# Substitutions at the interface of a nanobody and a YbaB/EbfC family protein

The target was a YbaB/EbfC family nucleoid-associated protein from Gordonia: MTESFDPQQLQHRLLAMQEEIMAAELSGSSPGGEVAVTGDGVGRVSAVRIDPALDRDDLGRLQDLIVAALDDLADRREALAAAKTSALSGGFAAPTFDFGDDAAVPRTSDGLIDLG

The starting binder was a nanobody (VHH): QVQLQESGGGLVQPGGSLRLSCAASGSISSIRSMGWYRQVPGKERELVATIYRGGPTLFADSARGRFTISRGNAKNTVYLQMNNLKPEDTAVYYCWSKAITVFAETTWGQGTQVTVSS

This is the structural model for those sequences.
């Protein structure tokens, strides 16, 4: 393959990846599971489930839990995109230092949970 | 694959302070967020605070202004500093974490008791 490049193979792989992302079913939830949301890999939400035992008189808590679940779903989408992108570049062409950077210059130790 | 170890709970007088710690080990490079829940016996668990990769933090209304969540520099540890404690803060406090993976589920610690005696 090194002597000829096949653009149709690359296009087929990209289209397949896009189809997999669009067809994915992802779930995000509040950390305790009080609210869960279901969506696809491109951001459409299709279901919301709320624990019926939740105190319905505290709308502020419910709102916070919904935001947490939606944020978690966004993390699931980000992880899916990263996994699919990694599979495409799993060959040999990886840029060596595009961002070479702790953009946050966190100088926090590498062994830390990298929250920034 | 992540393990969480809480510490720092105990008995304190109203108005006092405590610092809870949660040390993470295992596959920690994938952790996206960590935080604290608390549970008063007989009641539902309550989200207290969250810290995200990148530094943003969120607090429940009951904790805002009195509690701070932070990350240790060279450690795999998250701290909850609780100031001006009230009897209503008496609960078991649970550390949690969640990874940035497609199918991550919440990982929980075993809990640490905080008692604010009146």
């Amino acid at each position: 393959m090194t002597e000829s490049f096949d653009p149709q193979q690359l296009q087929h792989r990209l289209l397949a990846m896009q189809e997999e992302i669009m067809a994915a079913e992802l779930s995000g939830s509040s950390p305790g599971g009080e609210v869960a949301v279901t969506g696809d890999g491109v951001g459409r939400v299709s279901a919301v489930r709320i624990d019926p035992a939740l105190d319905r008189d505290d709308l502020g808590r419910l709102q916070d839990l919904i935001v947490a679940a939606l944020d978690d779903l966004a993390d699931r989408r980000e992880a899916l995109a990263a996994a699919k992108t990694s599979a495409l570049s799993g060959g040999f062409a990886a840029p060596t230092f595009d961002f070479g950077d702790d953009a946050a210059v966190p100088r926090t130790s590498d062994g830390l949970i990298d929250l920034g | 694959q992540v393990q969480l170890q809480e510490s720092g709970g105990g008995l304190v007088q109203p108005g006092g302070s405590l610092r809870l710690s949660c040390a993470a080990s295992g596959s920690i490079s994938s952790i996206r967020s960590m935080g604290w829940y608390r549970q008063v016996p007989g009641k539902e668990r309550e989200l207290v605070a969250t810290i995200y990769r990148g530094g943003p933090t969120l607090f429940a209304d009951s904790a805002r202004g009195r509690f701070t969540i932070s990350r240790g520099n060279a450690k795999n540890t998250v701290y909850l500093q609780m100031n001006n404690l009230k009897p209503e803060d008496t609960a078991v406090y649970y550390c949690w974490s969640k990874a940035i993976t497609v199918f991550a589920e919440t990982t929980w610690g075993q809990g640490t008791q905080v008692t604010v005696s009146s």

The site comprised an acidic stretch of target helix (D71, D72, D75 and E78, alongside R76, A79 and L80) and a strand and loop running from S29 to E34. Binder Y37, W96, T106 and W108 lay against the loop, while binder R32 and K98 formed salt bridges with target D75 and D72, respectively. Numbering is sequential along each chain and follows no antibody scheme. All structures and changes in binding described here were predicted, not measured.

## CDR3 and the target helix

Round 1 evaluated I28->V/I31->V/A104->R, and this binder was predicted to bind more weakly than the starting design. Neither CDR1 isoleucine had touched the target steadily, and binder A104 had only grazed target R76. An arginine there may have been repelled by R76, but the variant could not be placed with confidence.

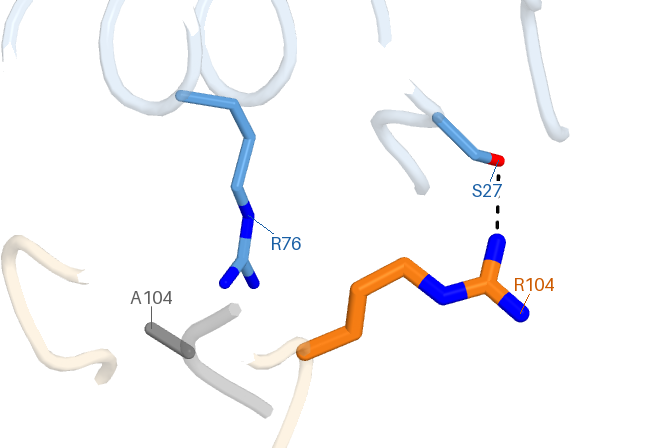
A104->R beside target S27 and R76, with the old side chain in gray, the new one in orange and target residues in blue. Only one of the repeated predictions is pictured each time, with dashes for its possible hydrogen bonds; the discussion ignores those that don't recur across predictions.

In the S33->D/G54->L/V102->S variant of round 2, the binder's computed hold on the target was weaker. Binder V102 had packed against target A79 and L80, a nonpolar patch ill suited to serine, while D33 added negative charge near an acidic surface. Either could have mattered, although no reliable pose was available to check.

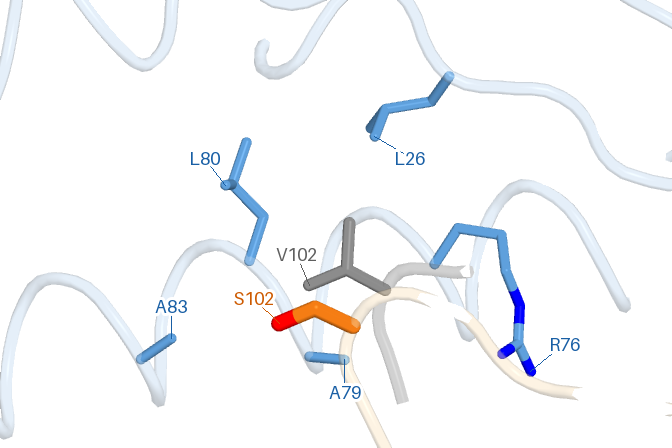
V102->S laid onto the earlier design's pose, with target L26, R76, A79, L80 and A83.

In round 3, W96->M/V102->I seemed to leave predicted affinity lower. Binder W96 had rested on target P31, and methionine lacks the flat ring that stacks well against proline. Isoleucine kept position 102 hydrophobic, but with the pose uncertain, the two effects could not be separated.

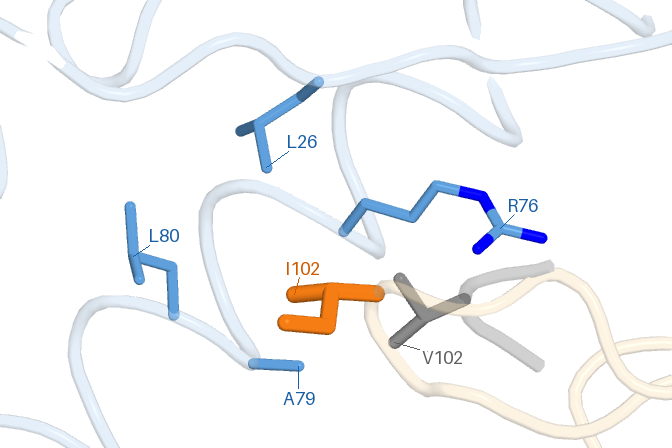
V102->I with target L26, R76, A79 and L80.

Round 4 tested A99->V/I100->R/T106->S, which was expected to bind less strongly than the current lead, still the starting design. All three binder positions had been in contact: the A99 backbone hydrogen-bonded to target R76, I100 packed against target E78, and T106 both touched P31 and hydrogen-bonded to its backbone. What became of these contacts was unclear.

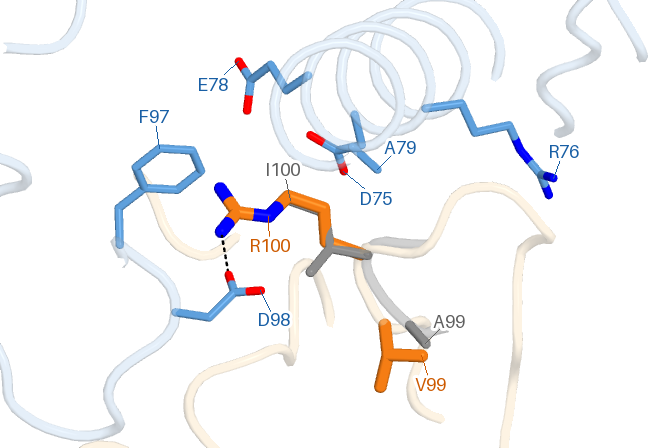
I100->R and A99->V with target D75, R76, E78, A79, F97 and D98.

With Y52->F/G54->D/I100->R in round 5, the modelled hold was weaker. In CDR2, Y52 had packed against target D71, and G54 had made no lasting contact. Phenylalanine removed a hydroxyl beside an acid, and aspartate added another acid, but no dependable model of the complex emerged.

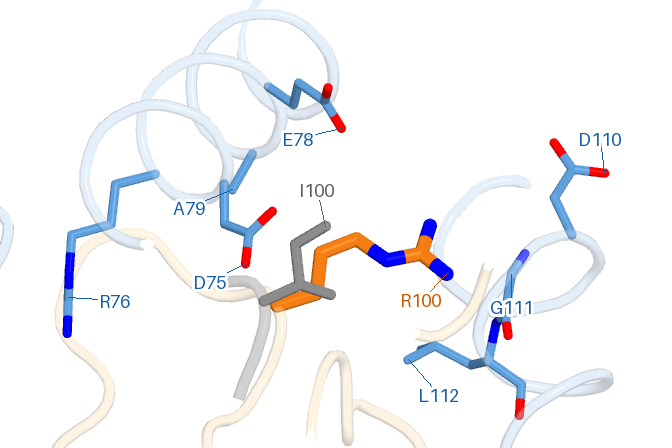
I100->R with target D75, R76, E78 and A79.

In round 6, Y52->F/A99->S/I100->R appeared to lower predicted affinity, and the binding mode was again unresolved. Arginine at binder position 100 might have been expected to pair with target E78, yet all three variants carrying it fared worse. Nearby target R76 offered a possible explanation, although I100->R was never tested alone.

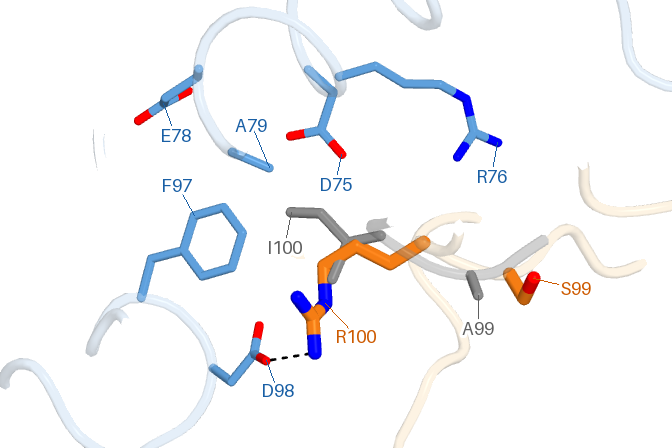
I100->R and A99->S with target D75, R76, E78, A79, F97 and D98.

## The acidic patch and its surroundings

Round 7 evaluated S33->R/K98->R/F103->Y, which was predicted to bind far more strongly and became the current lead. Whereas binder S33 had made no steady contact, R33 formed salt bridges with target D71 and D75, packed against D71 and hydrogen-bonded to its backbone. Binder R98 kept the lysine's interactions with target D72 and S29 and added a hydrogen bond to the S29 backbone. Position 103 remained out of steady contact.

The pose shifted, bringing binder M34 and R71 against target F99. Arginine's broad guanidinium group can serve several acceptors at once, which plausibly suited these clustered aspartates, but no single substitution could be credited.

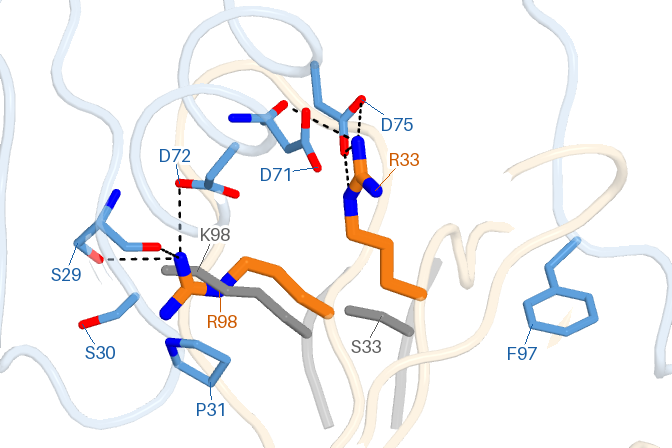
K98->R and S33->R with target S29, S30, P31, D71, D72, D75 and F97.

In the I100->L/A104->G variant of round 8, the computed hold was stronger, and both substitutions were carried forward. Binder I100 had by then been packing against target D75; leucine also reached target A79 and F97, perhaps because it branches farther from the backbone. Binder G104 formed a backbone hydrogen bond to target R76, which alanine had only brushed.

As the pose adjusted, the binder's V102 backbone also bonded to R76, and its A99 backbone let go. Binder R98 gained a hydrogen bond to the target S30 backbone but lost its packing on D72, and binder L58 left target V67.

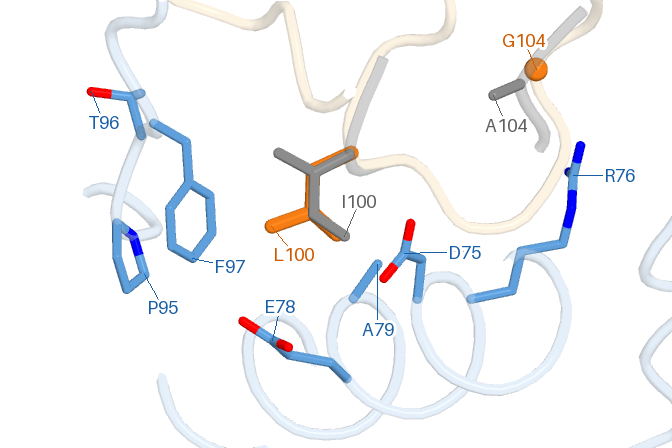
I100->L and A104->G with target D75, R76, E78, A79 and F97.

In round 9, G55->D/F59->G/E105->P seemed to raise predicted affinity, and this variant became the current lead. The local contacts did not explain the gain: binder positions 55 and 105 had no steady contact before or after, and G59 gave up most of the phenylalanine's packing on target D64.

The effect may have been indirect, with proline stiffening CDR3 or the binder settling differently. In the new pose, binder R98 packed against target P31 and D72 and binder Y103 met target L26, while T106 lost its hydrogen bond to P31.

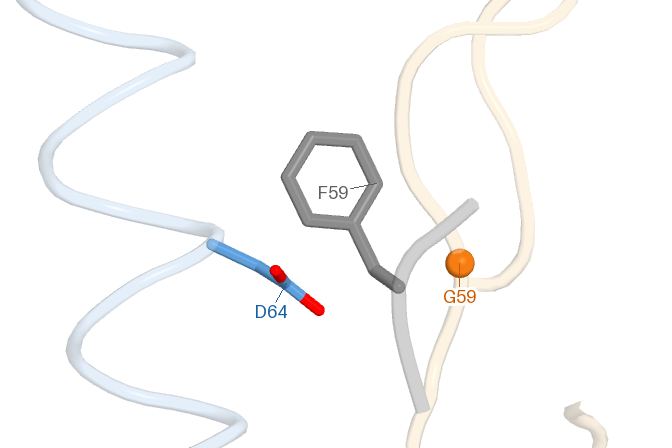
F59->G beside target D64.

## The margins of the interface

Round 10 tested S29->P/A99->S/V102->M, a binder predicted to bind more weakly than the current lead. Binder S29, in CDR1, had lightly touched target F97 and D98, and proline did not. Position 99 stayed out of contact, and M102 preserved valine's packing on target A79 and L80 and its backbone bond to R76. At target P31, binder R98 lost its packing and T106 regained its hydrogen bond. These small changes did not identify a cause.

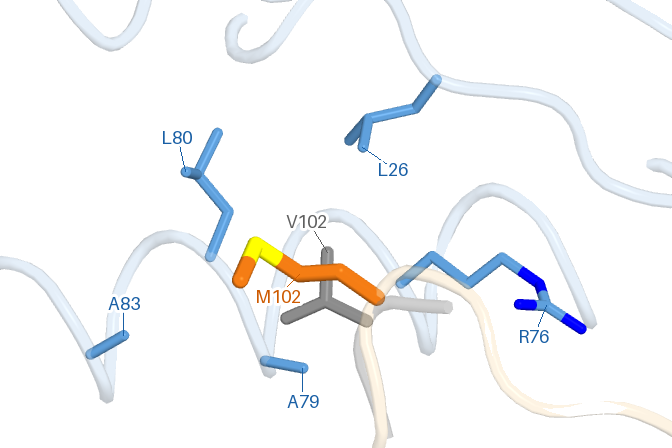
V102->M with target L26, R76, A79, L80 and A83.

In round 11, Y52->Q/V102->M left the modelled hold about the same, and the lead was kept. Binder Y52 no longer touched the target steadily, nor did glutamine, and M102 again reproduced valine's contacts. Binder T106 replaced R98 against target P31, and L100 slipped off target A79. Methionine thus appeared acceptable on this nonpolar patch.

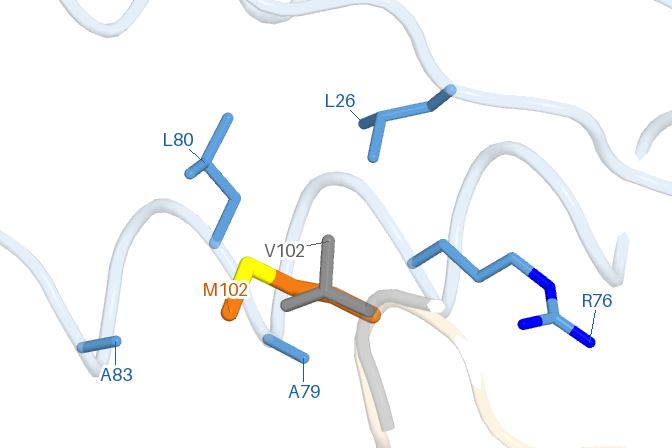
V102->M with target L26, R76, A79, L80 and A83.

## Between the target's loop and helix

In round 12, R33->K/R98->L appeared to leave predicted affinity far lower. Binder K33 retained both salt bridges to target D71 and D75, losing only the packing on D71. Binder R98 had hydrogen-bonded to target S29 and S30, packed on P31 and paired with D72, despite lying near the like charge of R76. Leucine, which can offer neither charge nor side-chain hydrogen bonds, merely grazed D72 and R76. Position 98 was therefore the likelier cause, though it was not isolated.

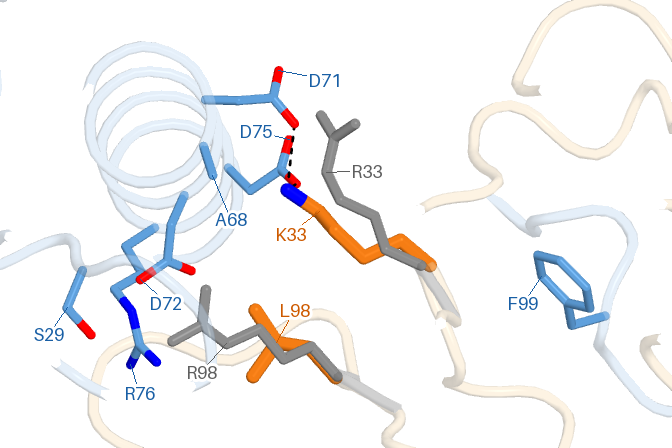
R98->L and R33->K with target S29, A68, D71, D72, D75 and R76.

Round 13 evaluated Y52->D/G59->N/R98->W, which was expected to bind much more weakly and had no trustworthy pose. The two CDR2 positions had contributed little direct contact. Tryptophan at binder position 98 was bulky and could not form the salt bridge to target D72, while D52 may have been unwelcome near the acidic helix.

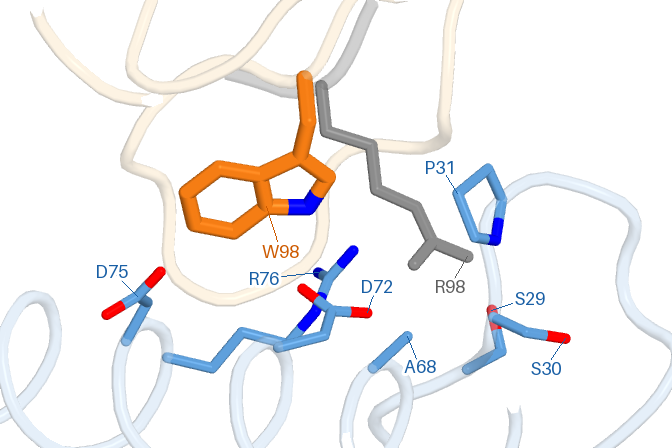
R98->W with target S29, S30, P31, A68, D72, D75 and R76.

In the L58->P/R98->L/G104->M variant of round 14, the computed hold was far weaker, and the binder's placement was uncertain. Besides removing R98, it altered binder L58, which had packed on target D64, V67 and A68, and put a long side chain on G104, whose backbone had bonded to target R76. All three variants that replaced R98 with an uncharged residue had now fared far worse, consistent with a central role for it.

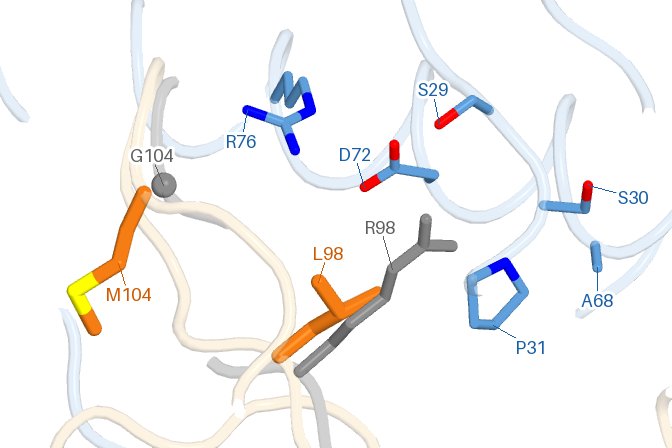
R98->L and G104->M with target S29, S30, P31, A68, D72 and R76.

## CDR1 and the tip of CDR3

In round 15, S29->K/I51->T/Y103->H seemed to leave predicted affinity roughly where it was, and the lead stood. Binder positions 29 and 51 lost faint contacts with target F97, D98 and F99, and H103 traded tyrosine's packing on target L26 for a slight touch on R76. Binder E44 gained a salt bridge to target R61, and T106 bonded to P31 as R98 stopped packing there. The lost contacts were apparently minor or compensated.

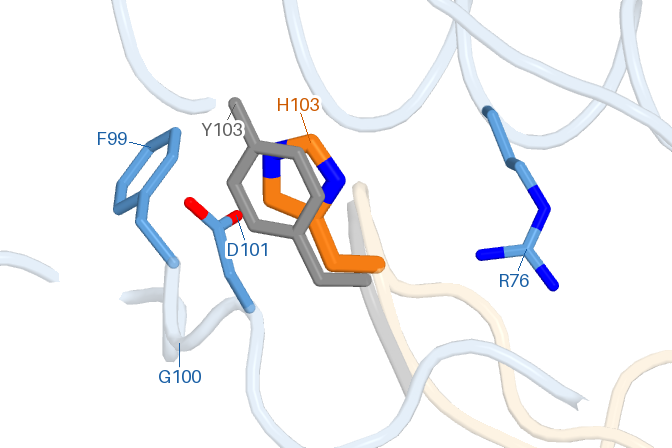
Y103->H, with the old binder laid onto the new pose, beside target R76, F99, G100 and D101.

Round 16 tested A99->S/V102->M, which was predicted to bind about as strongly as the current lead and was not adopted. Binder S99 made no steady contact, M102 kept valine's partners, and T106 again took R98's place against target P31. This variant differed from that of round 10 only in lacking S29->P, which implicated the proline in the earlier loss. Since lysine had been tolerated there, a constraint on the CDR1 backbone was a likelier reason than the loss of serine's contacts.

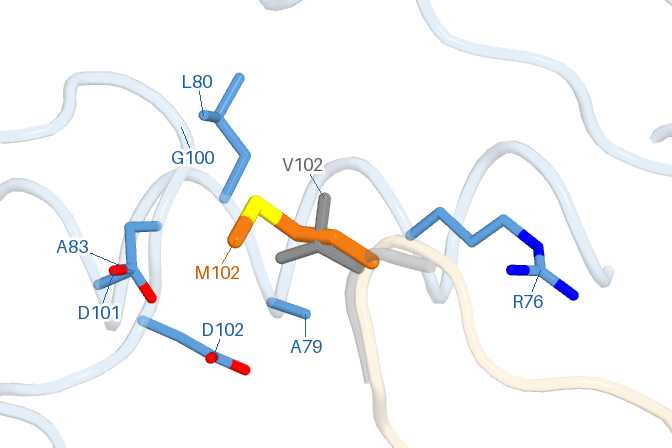
V102->M, with the old binder laid onto the new pose, beside target R76, A79, L80 and A83.

## What the target wants from a binder

The best design overall came from round 9 and carried S33->R/G55->D/F59->G/K98->R/I100->L/F103->Y/A104->G/E105->P. Its interface was modelled with confidence, and it was predicted to bind far more strongly than the starting design.

Its sequence was: QVQLQESGGGLVQPGGSLRLSCAASGSISSIRRMGWYRQVPGKERELVATIYRGDPTLGADSARGRFTISRGNAKNTVYLQMNNLKPEDTAVYYCWSRALTVYGPTTWGQGTQVTVSS

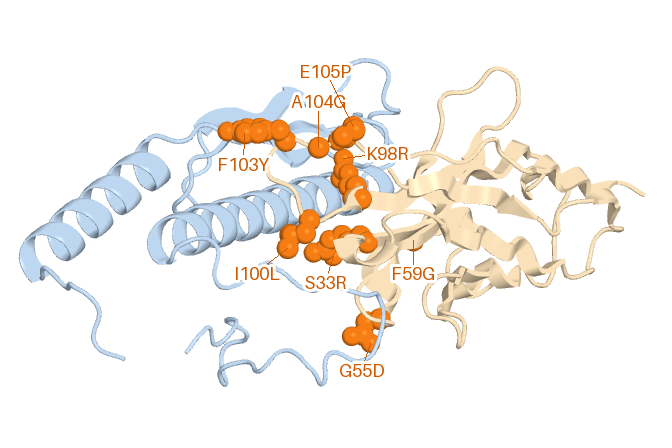
The final complex, with the target in pale blue, the binder in pale orange and side chains that differ from the start as orange spheres.

The predictions favored positive charge facing the acidic helix: binder R32 against target D75 and E78, R33 against D71 and D75, and especially R98, linking D72 to the S29–P31 segment. Around these charges, they favored leucine at binder position 100 against target A79 and F97, and valine or methionine at 102 against A79 and L80. Target R76 was met by the binder backbone at 102 and at glycine 104. Binder Y37, W96 and W108 covered the P31 loop, L58 lay on the helix, and I31, M34 and R71 packed against target F99, although none of these was tested individually.

The predictions most clearly disfavored variants with an uncharged residue at binder position 98. They also argued against proline at 29 and, less certainly, against arginine at 100 or long side chains at 104. Because substitutions were always made in groups, these preferences remained inferences about a computed interface.